Designing a nanobody against ribosomal protein eS24

A surface that mixes charged and nonpolar groups poses a double problem. A binder has to cover the nonpolar atoms closely, yet any polar group it takes out of water needs a new partner. Our site is of this kind: glutamates, aspartates and arginines lie among alanines, a proline, a methionine and exposed backbone, spread over strands, loops and helices. The target is eS24, a protein of the small ribosomal subunit, from an archaeon of the Stenosarchaea group.

Target sequence (possibly a single domain of the protein): MELEIINEKENPLLGRTEMTFKVIHPNGTPSLSDVRSKLAAIRDLANDSFIIEHVRGEYGRSSSVGDARIYASHDRMMGVESLYVLKRNGFVEEKGEDEDGE

Starting binder, a 125-residue nanobody: EVQLVESGGGLVEAGGSLRLSCVASGLDLSFAALAWFRQVPGQEREFVSHISRSGGTTYYADSVKGRFTISRDNAKNAMYLQMNELKPDDTAVYYCAAVLFSSSSYRFPETYLFWGQGTQVTVSS

Predicted complex (target, then binder):
């Protein structure tokens, strides 16, 4: 698979960079883990500095578009991102159902 | 809030040496690629040096190659610029800058997300 950065937007207030990227995958849609590894290699990222929100296919093509957010610190990333995104990126384990009775 | 603070500037005679420091807060420098730029009043910021996130790749402007050495100490959350064989033409305000990813555009100020306030270096003849 090949990965290209389409757009980069800086968000100094949140201490992060927001990237849009394209994945070319003639052999089928790659896993999120594979996309994370490729992006980190291309941009020299620490594994605990970024998340990929999602990767979505482009109609009629063997390609997909995805969005990544790269943070100034791990604590900032863990504090800003939703639990759903953190779980998908492997930073939070799924626990059993919450039993608080609501 | 991310802050970068430069120190170590001052007045030095031509041929002398200075070591600049840049210390970060709110930013983990192990996540960042780092650079030094310099500026003379009335001119654009000039690229001086760049160091990759891992520290394995360094770049220098031709005017400083062999005289300046960029380095990082992630344990201290700091970057340094060792400046040797200083010349009057090196007189400028020196800025540290950081970005959260590697880019082939590392020579351009617009690539960098975070900036320090600068430290004055003055080299007398």
């Amino acid at each position: 698979m090949e990965l290209e950065i389409i757009n980069e937007k800086e968000n100094p207030l949140l201490g992060r960079t927001e990237m849009t990227f394209k994945v070319i995958h003639p052999n089928g849609t790659p896993s999120l883990s594979d996309v994370r590894s490729k992006l980190a290699a291309i941009r020299d990222l620490a594994n605990d500095s970024f998340i990929i929100e999602h990767v979505r296919g482009e109609y009629g093509r063997s390609s997909s578009v995805g969005d990544a957010r790269i943070y100034a610190s791990h604590d900032r990333m863990m504090g800003v991102e939703s639990l759903y995104v953190l779980k998908r990126n492997g930073f939070v384990e799924e626990k059993g159902e919450d039993e608080d009775g609501e | 809030e991310v802050q970068l603070v430069e120190s170590g500037g001052g007045l030095v005679e031509a041929g002398g040496s200075l070591r600049l420091s840049c210390v970060a807060s709110g930013l983990d420098l192990s996540f960042a690629a780092l650079a030094w730029f310099r500026q003379v009043p009335g001119q654009e910021r000039e690229f001086v040096s760049h160091i990759s996130r891992s520290g394995g790749t360094t770049y220098y402007a031709d005017s400083v190659k062999g005289r300046f050495t960029i380095s990082r100490d992630n344990a201290k959350n700091a970057m340094y610029l060792q400046m040797n064989e200083l010349k009057p033409d090196d007189t400028a305000v020196y800025y540290c800058a950081a970005v959260l990813f590697s880019s082939s555009s590392y020579r351009f100020p617009e690539t960098y997300l975070f900036w320090g306030q600068g430290t004055q270096v003055t080299v007398s003849s």

Every effect reported here rests on a computed rating of a predicted interface, so neither structures nor outcomes are measured. Residues are numbered sequentially along each chain, without an antibody numbering scheme.

In the starting model, all three binding loops of the nanobody reach the site. CDR1 contributes Leu27, Asp28 and Phe31, which gather around the target's Ala72. From CDR2, Arg53 pairs with the target's Asp44. CDR3 supplies Leu100, Phe101, Ser102, Leu113 and Phe114. Each mutant is compared with the parent, meaning the best design so far, and changes always refer to the binder.

1. L113N brings a large predicted loss. In the parent, Leu113 of CDR3 rests against the target's Glu10 and Pro12, whereas the mutant cannot be placed on the target with confidence. Asparagine is close to leucine in size but ends in a polar amide. A proline ring offers an amide no hydrogen bond, so the likely cost is the loss of a nonpolar contact.

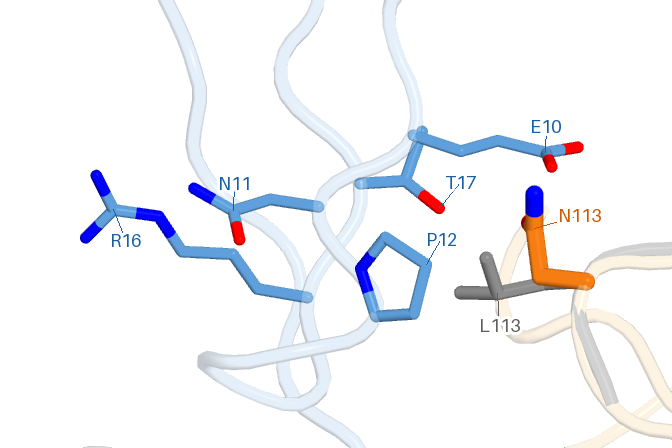
L113N is overlaid on the parent's pose near target Glu10 and Pro12, with the old side chain in gray, the new one in orange and target residues in blue. Only one of the repeated predictions is pictured each time, with dashes for its possible hydrogen bonds; some don't hold up in repeat predictions, and the text doesn't count them.

2. F101L scores far below the parent. The ring of Phe101, in CDR3, lies against the target's Glu8, Thr17, Met19 and Arg43, and with leucine the model finds no dependable binding arrangement. Since leucine is also hydrophobic, that property alone seems insufficient. A flat ring may fit among these side chains in a way that a branched chain cannot.

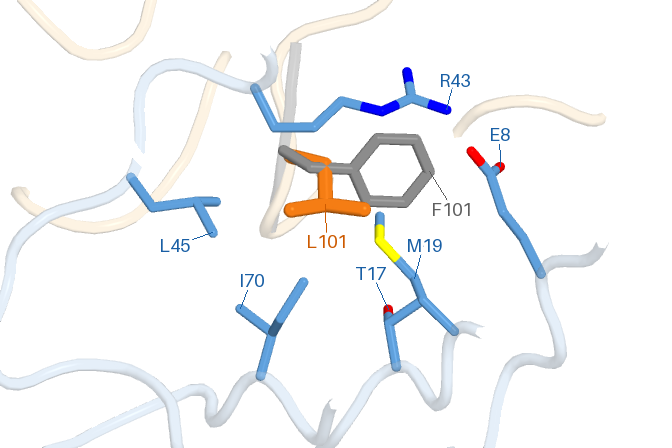
F101L is superimposed on the parent's pose, with target Glu8, Thr17, Met19 and Arg43.

3. L27Y is predicted to be strongly deleterious. Leu27 of CDR1 touches only the target's Ala72, yet the mutant's position on the target becomes uncertain. Tyrosine is longer and more rigid, and it may crowd this spot or reshape the loop. With no reliable complex to inspect, we cannot tell which.

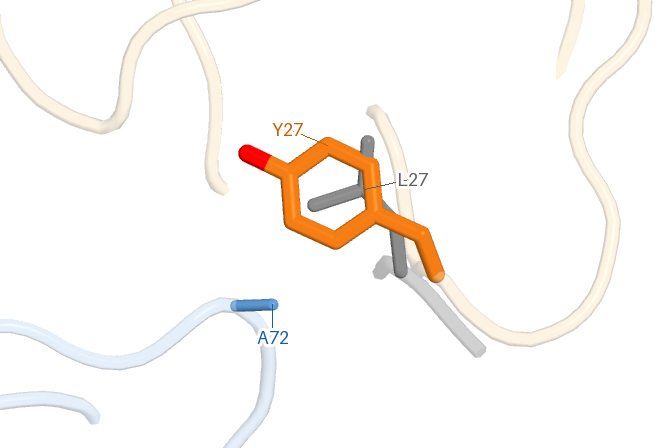
A close view shows L27Y and target Ala72.

4. S54N is predicted to be neutral. Ser54 of CDR2 only grazes the target's Asp44, and asparagine does the same. Exchanging small polar groups at a marginal contact apparently matters little, and the parent keeps its serine.

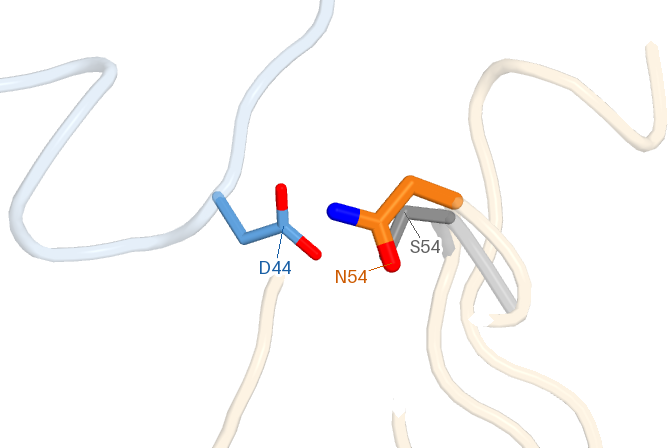
S54N appears beside target Asp44.

5. For F101N, the predicted effect is strongly negative. No convincing complex emerges to replace the ring's packing on the target's Glu8, Thr17, Met19 and Arg43. An amide could in principle hydrogen-bond to the charged members of this group, but asparagine is short and covers little surface. Like leucine, it lacks a ring, which may be the shortcoming they share.

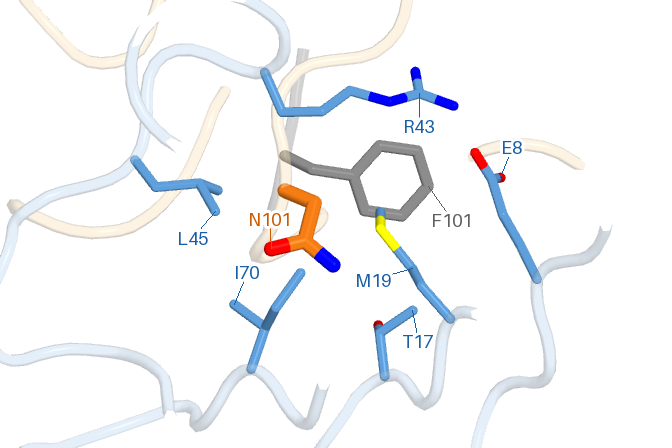
F101N is laid onto the parent's pose among target Glu8, Thr17, Met19 and Arg43.

6. Y112K ranks much lower than the parent. Tyr112 of CDR3 has no consistent contact with the target, so direct contacts do not explain why the mutant's docking becomes unreliable. One possibility is that the tyrosine supports the fold of CDR3 and thereby positions its neighbors, Leu113 and Phe114. A residue can matter without touching the target.

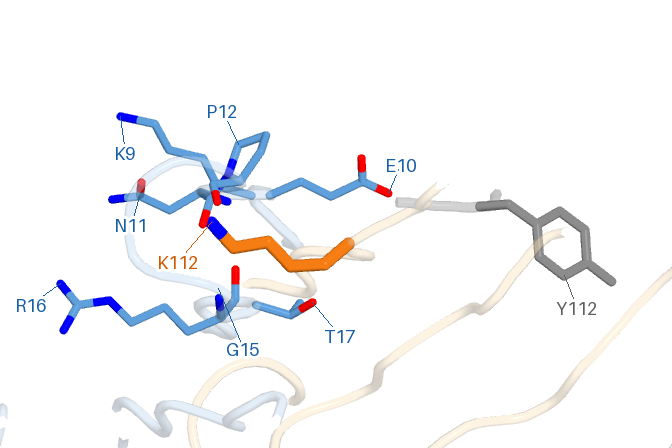
Y112K is overlaid on the parent's pose, with the target stretch from Lys9 to Pro12 and from Gly15 to Thr17.

7. With L100K, the predicted loss is large. Leu100 of CDR3 nestles against the target's Arg16, Ile70, Tyr71 and Ala72, while the lysine mutant has no well-defined placement. These surroundings are mostly nonpolar, and their only charged residue is positive. Lysine would probably have to shed water there without gaining an acidic partner.

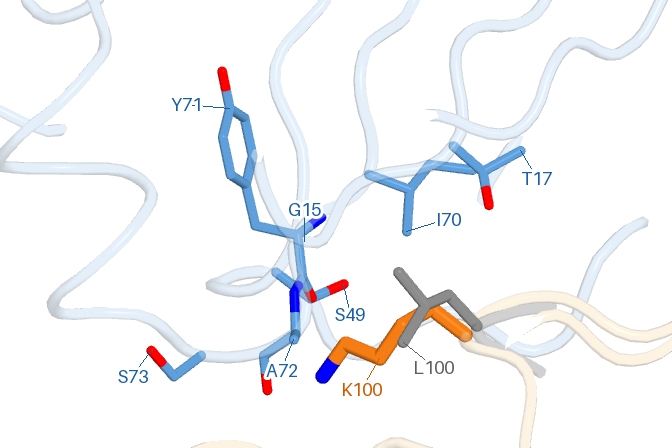
L100K is set on the parent's pose near target Ile70, Tyr71 and Ala72.

8. F31V scores below the parent. Phe31 of CDR1 spreads across the target's Ala46, Asp48, Ser49, Ala72, Ser73 and His74, bridging separate stretches of the chain. Valine still meets Ala46, Ser49 and Ala72 but no longer reaches Asp48, Ser73 or His74. The smaller side chain covers less of this broad patch, which plausibly accounts for the drop.

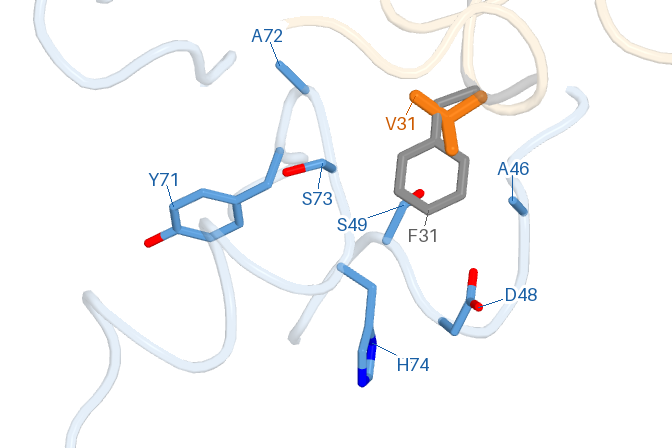
F31V is shown with target Ala46, Asp48, Ser49 and the stretch from Tyr71 to His74.

9. F101H gives a predicted gain. Like phenylalanine, histidine packs against the target's Thr17, Met19 and Arg43. It gives up the contact with Glu8 but forms hydrogen bonds to Glu10 and Arg43. Imidazole is a flat ring whose nitrogens can donate and accept hydrogen bonds, a good match for a patch bordered by both acid and base. Taken with the leucine and asparagine mutants, this suggests that ring shape is the basic requirement and that well-placed polarity adds to it. The mutant becomes the parent.

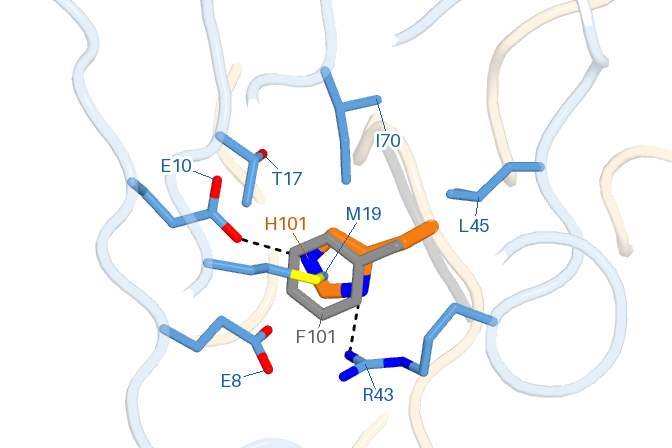
F101H is seen among target Glu8, Glu10, Thr17, Met19 and Arg43.

10. D28E ranks higher than the parent carrying His101. Asp28 of CDR1 makes a backbone-to-backbone hydrogen bond with the target's Ala72. Glutamate preserves that bond, while also lying against Ser73 and hydrogen-bonding to the backbone of His74. The charge is unchanged, so the benefit probably comes from reach: an extra methylene carries the carboxylate to a backbone donor. The parent now contains F101H/D28E.

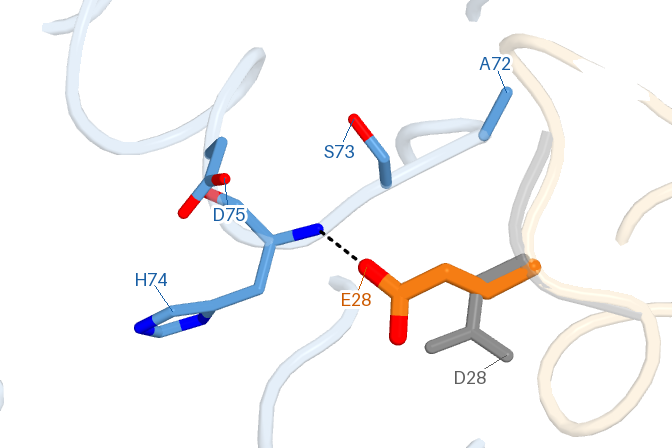
D28E is shown alongside target Ala72, Ser73, His74 and Asp75.

11. L27Y, made this time on the F101H/D28E parent, again has a strongly negative predicted effect. Here there is a complex to examine, and tyrosine touches the target's Ala72 just as leucine does. The differences lie elsewhere: the binder's Glu28 comes close to the like-charged Asp48 of the target, and the binder's Ser102 loses its packing on Arg43. The bulky ring may shift CDR1 and alter how the whole nanobody sits.

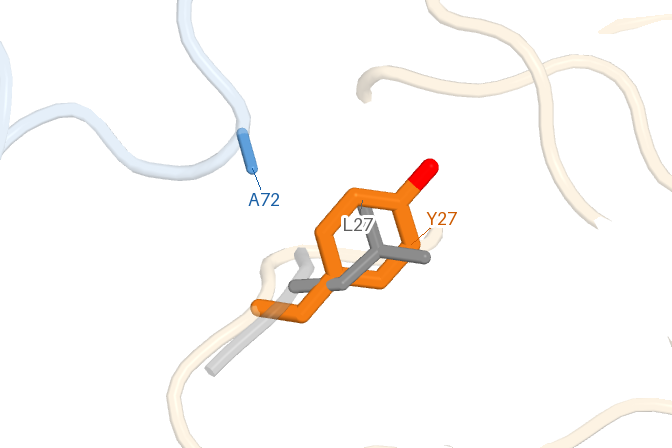
L27Y on the F101H/D28E parent is drawn with target Ala72.

12. R53Q falls far below the parent in score. Arg53 of CDR2 forms a salt bridge with the target's Asp44, hydrogen-bonds to that residue's backbone and lies along Asp44, Leu45 and Ala46. Its own backbone also bonds to Asp44. Glutamine retains only the packing on Asp44 and the bond to its backbone. A shorter, neutral side chain thus seems a poor substitute, although charge and length change together and we cannot separate their contributions.

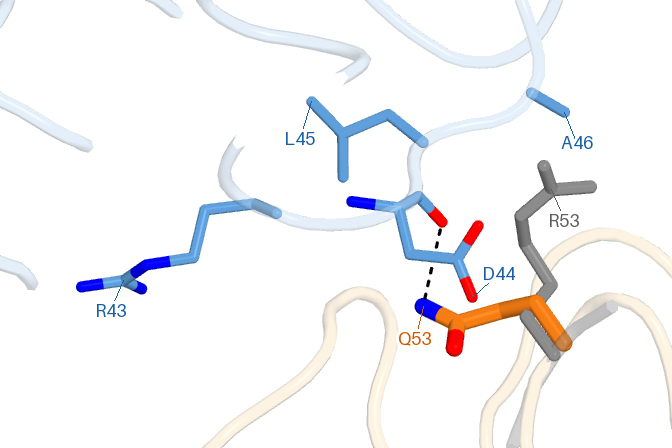
R53Q faces the target segment from Arg43 to Ala46.

13. R53S also leads to a large predicted loss. Serine can neither pair as a charge with the target's Asp44 nor extend along Leu45 and Ala46 as arginine does, and the model no longer settles on a trustworthy complex. Together with the glutamine result, this points to Arg53 as an anchor of the interface.

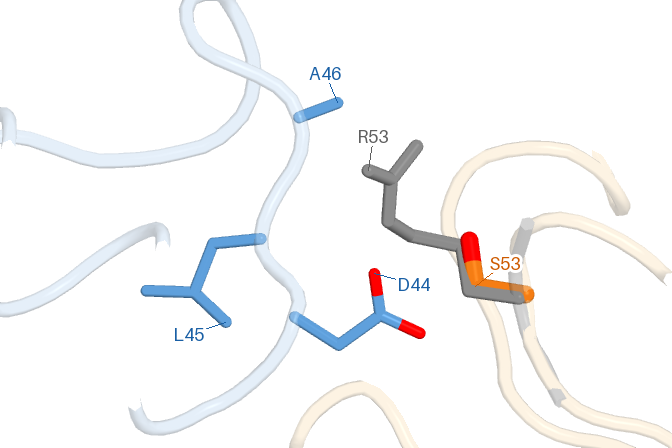
R53S is superimposed on the parent's pose beside target Asp44, Leu45 and Ala46.

14. The predicted effect of S102E is strongly negative. Ser102 of CDR3 packs on the target's Arg43, and its hydroxyl hydrogen-bonds to the backbone of Ile42 and Arg43, where a helix ends. Glutamate keeps only the backbone-to-backbone bond with Arg43 and brings its negative charge close to Asp44. The exposed carbonyls at a helix end favor donors, so a larger, acidic side chain is probably ill suited in both size and charge. A new bond from the backbone of the binder's Ser54 to Asp44 does not make up the difference.

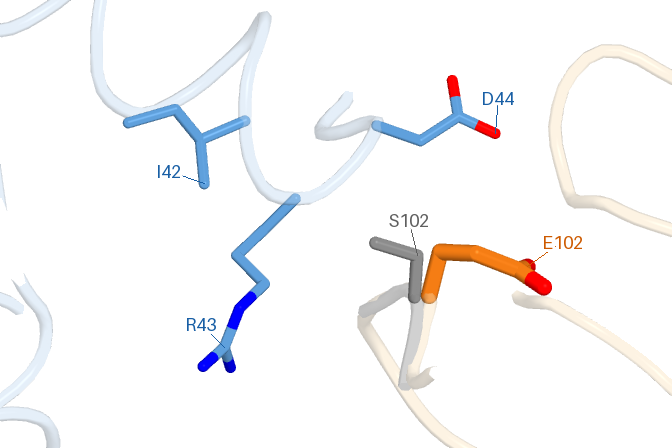
S102E is shown with target Ile42, Arg43 and Asp44.

15. L113R is predicted to be highly deleterious. Leucine's packing on the target's Glu10 and Pro12 gives way to an uncertain placement of the binder. Arginine could in principle pair with Glu10, but a nearby opposite charge does not guarantee a salt bridge. As with asparagine, the simplest inference is that this spot prefers a compact nonpolar side chain.

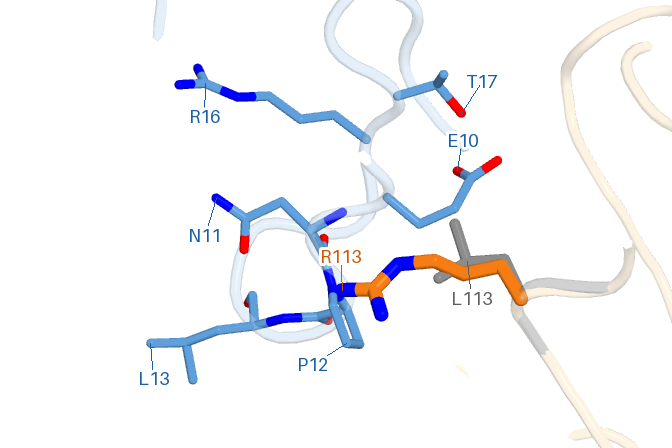
L113R is overlaid on the parent's pose near target Glu10, Pro12 and Arg16.

16. S102N ranks lower than the parent. Asparagine keeps serine's hydrogen bond to the backbone of the target's Ile42, the backbone-to-backbone bond with Arg43 and the packing on Arg43, and it now touches Asp44. However, the side-chain bond to the Arg43 backbone disappears, as does the bond from the binder's His101 to Arg43. The penalty is milder than for glutamate, consistent with a neutral donor suiting this spot better than an acid. Even so, the extra bulk seems to disturb a closely fitted network.

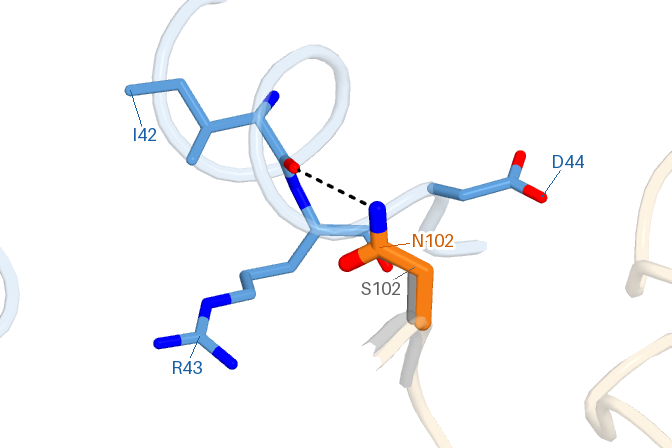
S102N appears next to target Ile42, Arg43 and Asp44.

The best design overall is F101H/D28E, which scores far above the starting nanobody and has a confidently predicted interface.

Final sequence: EVQLVESGGGLVEAGGSLRLSCVASGLELSFAALAWFRQVPGQEREFVSHISRSGGTTYYADSVKGRFTISRDNAKNAMYLQMNELKPDDTAVYYCAAVLHSSSSYRFPETYLFWGQGTQVTVSS

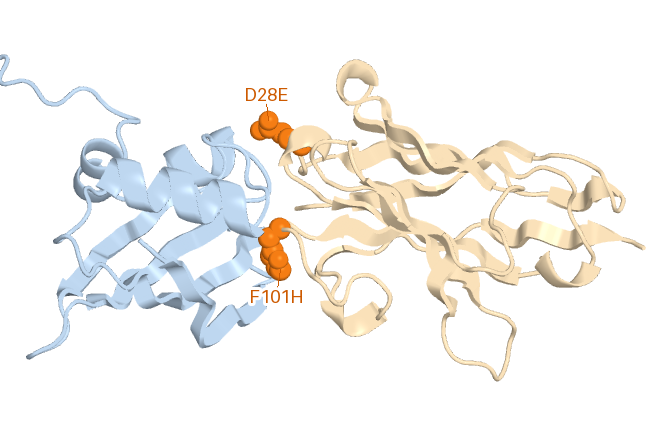
The final complex has the target in pale blue and the binder in pale orange, with the changed side chains, Glu28 and His101, as orange spheres.

The predictions favor a binder that combines close nonpolar packing with precisely placed hydrogen bonds. Around the target's Ala72, they favor leucine at binder positions 27 and 100, a broad aromatic ring at 31 and a glutamate at 28 to reach the His74 backbone. Against the target's Pro12, position 113 does best with leucine. Phe114 also packs on the target, at Gly15 and Ala72, but its importance is untested.

At the charged part of the site, the preferred residues are a long, positive arginine at 53 for the target's Asp44, a polar histidine ring at 101 for Glu10 and Arg43, and a small serine donor at 102 for the backbone of Ile42 and Arg43. Position 54 accepts either serine or asparagine, while Tyr112 is best retained despite its lack of steady contact. The changes to avoid, on these predictions, are polar or charged groups in place of the leucines at 100 and 113, loss of the ring at 31 or 101, a shorter neutral residue at 53, extra bulk at 27 or 102, and an acid next to the target's Asp44.